Side-chain changes in a minibinder against a Demequina single-stranded DNA-binding protein

The binder covers a mixed surface on the single-stranded DNA-binding protein of Demequina: strands and a short helix that carry nonpolar side chains among basic ones, and a neighboring stretch rich in alanine, glycine and glutamate.

Target sequence: MNELQVTVVGWAATDVRLTVGKNGAAVASFRLASTPRYFDRARGEWVDGSTEWFTVRAFRGSAILIKQSVEKGQPVLVTGRMRTNLWESEKGPRTDLVIDATAVGHDLTRGFATFTRAVGDESMGEGDGTAAGEAIEAARGEAEEHGPGGEELDEPEDAEVEEPTLVR

Starting binder, 65 residues: QNKSYKIKEYQLGAMYDKDDGLWYVYLIIEPKDKPEDQKVQYLGLFKTKEEAFKFAEKVLKKYSQ

The predicted pose of the binder on its target:
């Protein structure tokens, strides 16, 4: 109802990290940087504003697909619901802007992309057996089964915002 | 209801997505000495829990004996 729906164009400033909660639900997250532009009438030209930083989260199947598709440095468009996450550090209050994404895509005004449809075909699983086989062979040991779960919507992953000098 | 197997640097999972009504089978690979090199491998997409779990067990059995 009273949701802050946003669309942000920018860059993935970190790699996407995938975590699986206690309930077995996947969550992907990454830092998104966006530098708005505006027209400066005094100079007669477009100039860059301040870079804004967001934490993007995506859940379940989208988390898997985004983790496999988006890499650090890539231009992206993200749409979803935004909220602020306020917390107190020893150095004073900190604010995180979090987007729970309903869609993430590459910004094709900035580059090329190749799309592959995610399909529920058993033959695809067999055709991709090399990577899974290597991973499972290396992981000899015990298997742990996690219980059924709902989604867990919780903790901010990033407690502190770093200087935006990492990736340009 | 979701199910995953965690073995050292690997996690094989079967997860329901309520938004599309489908089950995702995937593998997460996270090296201990360099967790920032985490990778994921999408393995399959299924309409039912039974199909997804059967496939995940098939993957586990085929490569782990």
């Amino acid at each position: 109802m009273n949701e802050l729906q946003v669309t942000v164009v920018g860059w993935a400033a970190t790699d996407v990290r995938l975590t699986v909660g206690k309930n077995g639900a996947a969550v992907a997250s990454f830092r998104l940087a966006s530098t708005p532009r505006y027209f400066d009438r005094a100079r007669g030209e477009w100039v860059d504003g301040s870079t804004e930083w967001f934490t993007v989260r995506a859940f379940r199947g989208s988390a898997i697909l985004i983790k496999q598709s988006v890499e650090k440095g890539q231009p992206v468009l993200v749409t979803g619901r935004m909220r602020t996450n306020l917390w107190e550090s020893e150095k004073g209050p900190r604010t995180d802007l979090v987007i729970d994404a309903t869609a993430v895509g590459h910004d094709l005004t900035r580059g090329f992309a190749t799309f592959t449809r995610a399909v529920g075909d058993e033959s695809m699983g067999e055709g991709d057996g090399t990577a899974a086989g290597e991973a499972i062979e290396a992981a000899r040991g015990e298997a742990e089964e996690h219980g059924p779960g709902g989604e867990e919507l919780d903790e901010p992953e990033d407690a502190e915002v770093e200087e935006p000098t990492l990736v340009r | 209801q979701n199910k995953s197997y965690k073995i050292k640097e690997y996690q094989l999972g079967a997860m329901y997505d309520k938004d599309d009504g489908l089950w995702y089978v995937y593998l997460i690979i996270e090296p201990k000495d360099k967790p920032e090199d985490q990778k994921v491998q999408y393995l399959g997409l299924f309409k039912t829990k039974e199909e997804a779990f059967k496939f995940a067990e098939k993957v586990l059995k085929k490569y782990s004996q």

Every structure here, and every gain, loss or tie, is a computational estimate rather than a measurement. Each mutant is made from the baseline, the best design so far, and compared with it. Changes always refer to the binder.

Mutant 1 is p.Met15Phe + p.Tyr42Glu, and the model suggests that it lowers affinity. Met15, on the binder's second strand, lies against target Ala25, Ala26, Arg60 and Ile64. Tyr42, on the fourth, touches target Ala118 and hydrogen-bonds to Gln68 and Val119. The mutant cannot be placed reliably. A rigid ring may fit less well than flexible methionine, or the new charge may be unwelcome.

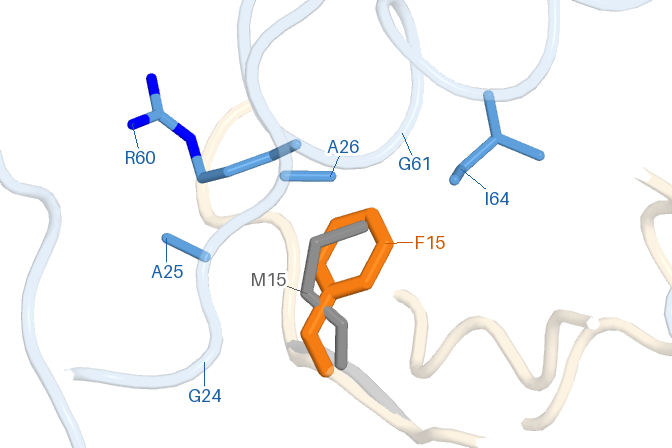
The p.Met15Phe change is overlaid on the baseline pose near target Ala25, Ala26, Arg60 and Ile64, with the old side chain gray, the new one orange and target residues blue. These views use one predicted model apiece and draw its polar contacts as dashes; some don't hold up in repeat predictions, and the text doesn't count them.

Given p.Gln1Gly + p.Met15Glu + p.Tyr24Trp, mutant 2 is expected to fall short of the baseline. Binder Gln1 only grazes the target, while Tyr24 rests on target Gly61. No dependable complex emerges. Burying a carboxylate in Met15's largely nonpolar site could be costly, as could the bulk of tryptophan.

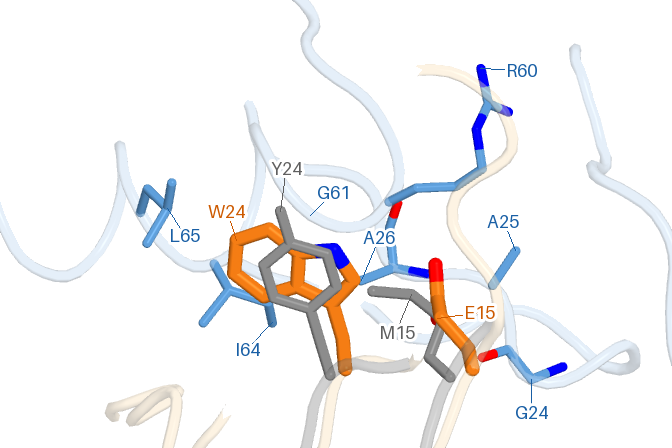
Changes p.Met15Glu + p.Tyr24Trp are overlaid on the baseline pose near target Arg60, Gly61 and Ile64.

For mutant 3, p.Tyr16Asn + p.Tyr63Gln, the prediction is unfavorable. Tyr63, on the binder's helix, covers target Gly129, Gly133 and Ile136, and glutamine offers less surface for that job. Binder Tyr16 hardly meets the target but may support its own strand. With the new binding arrangement uncertain, both explanations are tentative.

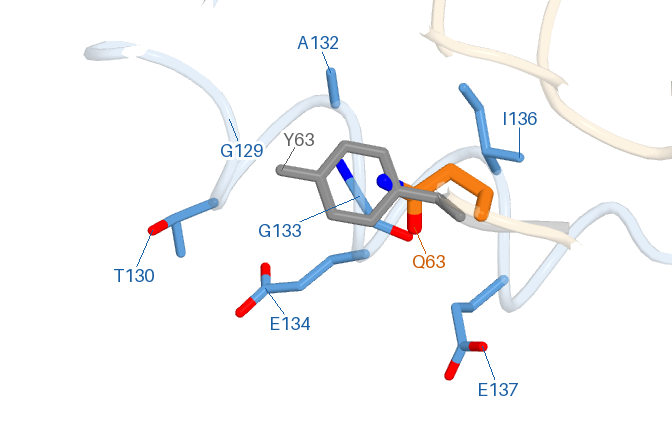
The p.Tyr63Gln change is overlaid on the baseline pose near target Gly129, Gly133 and Ile136.

The predicted affinity of mutant 4, p.Leu45Val + p.Lys58Glu, trails that of the baseline. Leu45, on the binder's fourth strand, sits against target Val119 and Gly120, and binder Lys58 brushes target Glu126. Valine may be too short, and glutamate may repel Glu126, but there is no trustworthy structure to check.

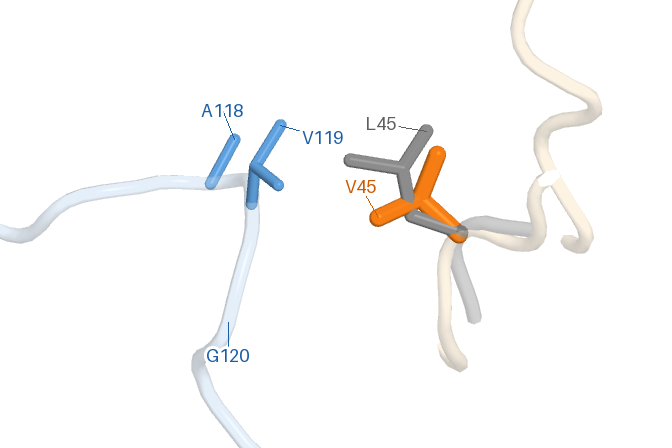
The p.Leu45Val change is shown with target Ala118, Val119 and Gly120.

Mutant 5 carries p.Leu45Ala alone, which the model suggests leaves affinity lower than before. Its placement is also uncertain, but this time the loss belongs to one position. A methyl group probably cannot cover target Val119 and Gly120 as leucine does.

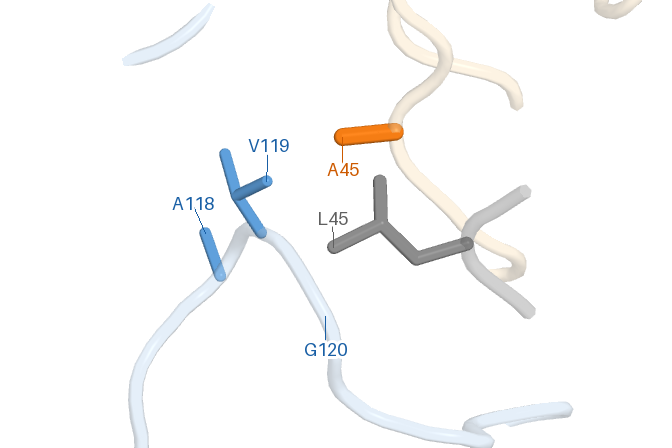
The p.Leu45Ala change is shown with target Ala118, Val119 and Gly120.

Given p.Tyr42Leu, mutant 6 is expected to surpass the baseline by a wide margin. Position 42 gives up target Ala118 and Val119 and settles against Ile64 and Met124, keeping its backbone hydrogen bond to Gln68. Compact, nonpolar leucine seems well suited to bridging these two hydrophobic side chains. The binder also shifts, bringing its Lys3 and Tyr5 to target Glu152. This mutant becomes the baseline.

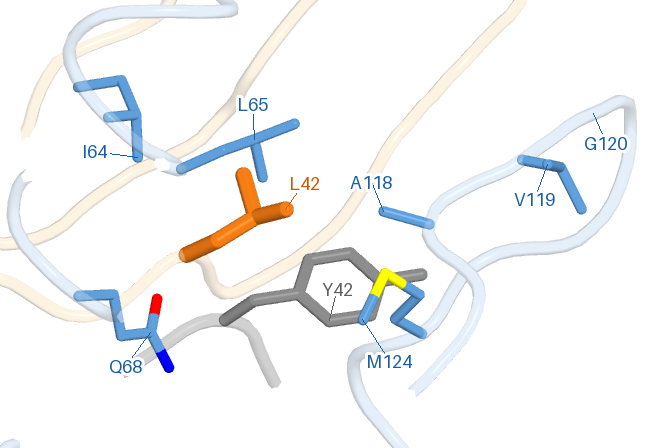
The p.Tyr42Leu change is shown with target Ile64, Gln68, Ala118 and Met124.

For mutant 7, p.Tyr10Lys + p.Tyr26Val + p.Gln41Asp, the prediction is strongly unfavorable. In the baseline, binder Tyr10 covers target Ala138 and Ala139, binder Tyr26 meets target Val20 and Ile64, and binder Gln41 makes only glancing contact. Removing both rings plausibly strips nonpolar surface from the sheet, although the mutant's own contacts remain unresolved.

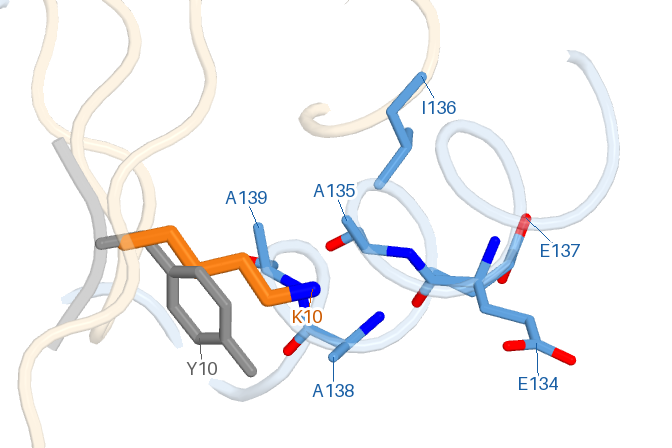
The p.Tyr10Lys change is overlaid on the baseline pose near target Ala135, Ala138 and Ala139.

The computed affinity of mutant 8, p.Lys8Tyr + p.Asp17Tyr, lags far behind the baseline's. Binder Asp17 forms a salt bridge with target Arg60 and a hydrogen bond to the Gly61 backbone. Tyrosine still touches both residues but keeps neither bond. Loop position 8 moves from target Glu142 and Ala143 to Ala139, and the shifted binder loses contacts near its N-terminus. The missing charge is a likely contributor, though it is not isolated here.

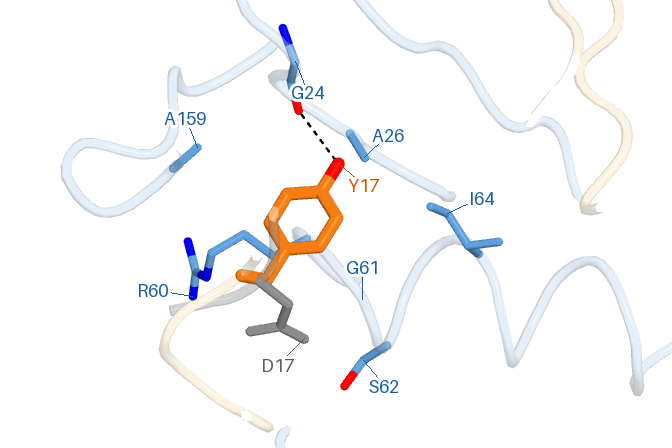
The p.Asp17Tyr change is shown with target Gly24, Arg60, Gly61 and Ile64.

Mutant 9 is p.Lys8Gln, and the model suggests that affinity stays about where it was. Lysine's hydrogen bond to the target Glu142 backbone disappears, and glutamine finds no lasting partner. Binder Lys3 and Tyr5 also leave target Glu152, so these contacts appear dispensable. The change is not kept.

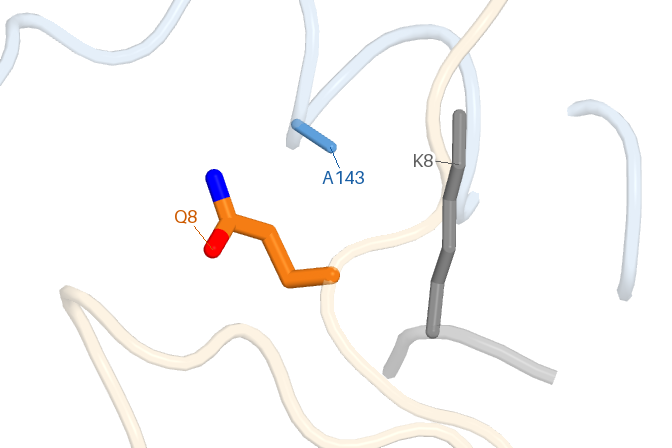
The p.Lys8Gln change is shown near target Ala143, with the baseline overlaid on the new pose.

Given p.Asn2His + p.Met15Glu, mutant 10 is expected to fall well short of the baseline. Binder Asn2 hydrogen-bonds to the backbone of target Asn23, and Met15 covers target Ala25, Ala26 and Arg60. The mutant has no convincing placement. Glutamate again seems a poor substitute for methionine despite the nearby arginine, but histidine may share the blame.

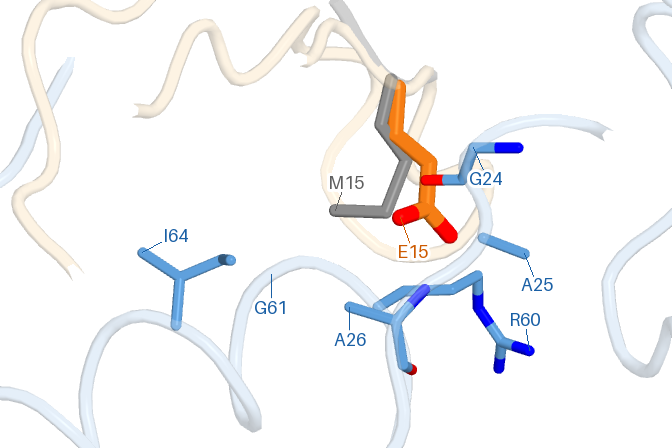
The p.Met15Glu change is overlaid on the baseline pose near target Ala25, Ala26 and Arg60.

For mutant 11, p.Lys8Gly + p.Ile29His, the prediction is favorable. The old residues touch target Glu142 and Ala143, and Ala135, respectively, yet neither replacement holds a steady contact. The binder shifts so that its Ile7, Tyr10 and Gln11 meet target Ala139, Ala135 and Val20, while other contacts lapse. Glycine may let the loop relax, but the contacts do not clearly explain the gain. Both changes enter the baseline.

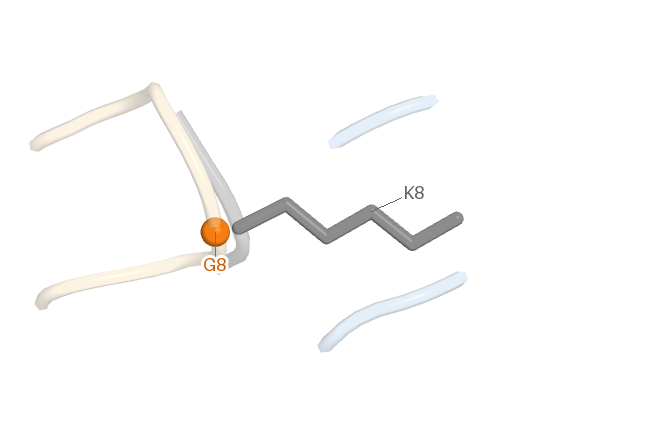
The p.Lys8Gly change is shown with the previous baseline overlaid on the new pose and no target residue close enough to draw.

The predicted affinity of mutant 12, p.Asp17Ala, trails the baseline's. Alanine loses the salt bridge to target Arg60 and the hydrogen bond to Gly61, and binder Asp19 loses its own bridge to Arg60 too. This single change suggests that Asp17 helps organize an acidic patch around the arginine.

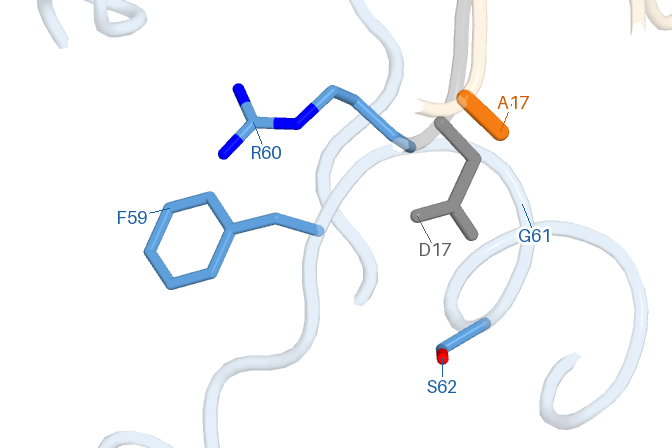
The p.Asp17Ala change is shown with target Arg60 and Gly61.

Mutant 13 is p.Lys3Glu + p.Ser64Asp, which the model suggests leaves affinity essentially unchanged. Binder position 3 loses its salt bridge to target Glu145, and binder position 64 loosens its contact with target Arg140. Such terminal contacts may be worth little because water competes for them. Neither change is kept.

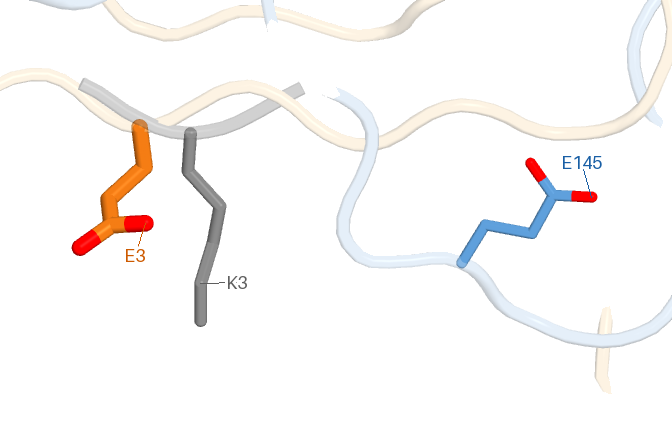
The p.Lys3Glu change is shown with target Glu145.

Given p.Gly8Tyr + p.Gln11Asn + p.Tyr63Phe, mutant 14 is expected to surpass the baseline. Where glycine had no partner, binder Tyr8 leans on target His146 and hydrogen-bonds to it. Binder Asn11 lets go of target Val20, and the ring at 63 moves from target Gly133 to Ala139 and Arg140 as the binder shifts. Either ring could help, but their effects cannot be separated. All three changes are carried forward.

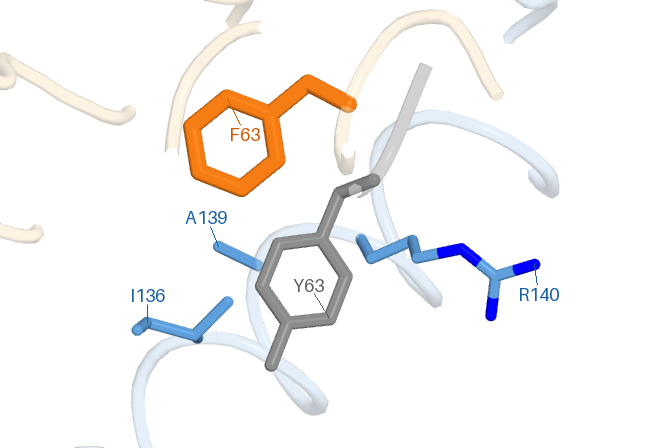
The p.Tyr63Phe change is shown near target Ile136, Ala139 and Arg140, with the previous baseline overlaid on the new pose.

For mutant 15, p.Tyr8Ser + p.Val40Leu + p.Leu43Ile, the prediction is strongly unfavorable. Serine loses target His146, while binder Leu40 keeps valine's neighbors. Binder Leu43 pairs backbone to backbone with target Met124 and contacts Ala132 and Ile136, whereas isoleucine merely skims Ile136. Branching close to the backbone may disturb this strand's fit, and the lost ring may add to the cost.

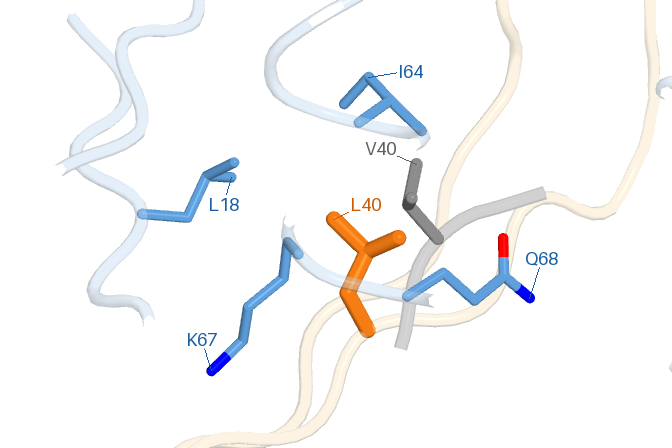
The p.Val40Leu change is shown with target Leu18, Ile64, Lys67 and Gln68.

The computed affinity of mutant 16, p.Tyr24Glu + p.Glu36Lys, falls far below the baseline's. Binder Glu24 hydrogen-bonds to the backbone of target Gly61, where the ring used to lie, and position 36 loses a faint contact with target Asp15. The binder shifts, breaking its Tyr8 hydrogen bond to target His146. A flat ring probably suits the surface over glycine better than a carboxylate does, although the two changes are not tested apart.

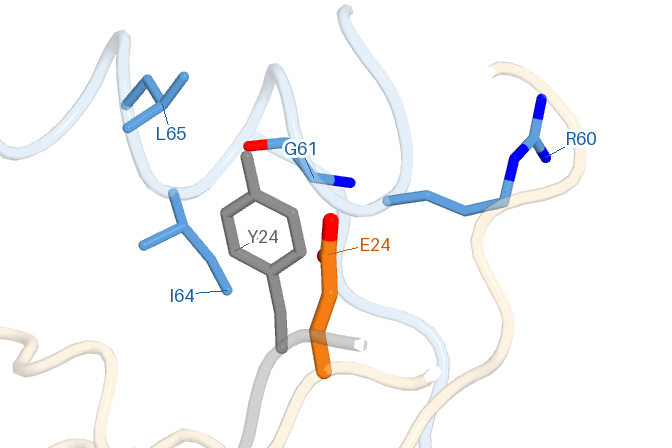
The p.Tyr24Glu change is shown with target Arg60, Gly61, Ile64 and Leu65.

The best design overall is mutant 14, predicted to bind far better than the start and modelled with a confident interface. Relative to the start, it carries p.Lys8Tyr + p.Gln11Asn + p.Ile29His + p.Tyr42Leu + p.Tyr63Phe.

Final sequence: QNKSYKIYEYNLGAMYDKDDGLWYVYLIHEPKDKPEDQKVQLLGLFKTKEEAFKFAEKVLKKFSQ

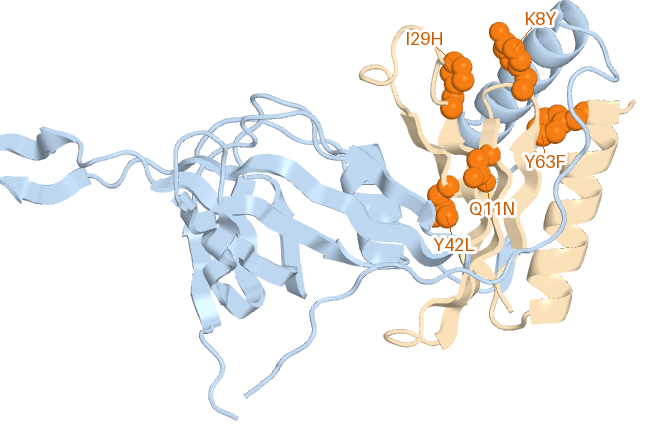
The final complex is shown with the target pale blue, the binder pale orange and side chains that differ from the start as orange spheres.

For this target, the predictions favor a nonpolar sheet face with an acidic edge. The firmest evidence comes from single changes: leucine at binder position 42 against target Ile64 and Met124, leucine at 45 over target Val119 and Gly120, and aspartate at 17 beside target Arg60. Combined changes give weaker support to methionine at binder position 15, leucine at 43, and aromatic rings at 10, 24, 26 and 63. Position 8 depends on context, since tyrosine there appears in both a gain and a large loss.

The predictions argue against shortening Leu45 or removing the charge of Asp17 and, less directly, against putting charges at binder positions 10, 15 and 24. The peripheral salt bridges of binder Lys3 appear to matter much less than close nonpolar fit across the sheet.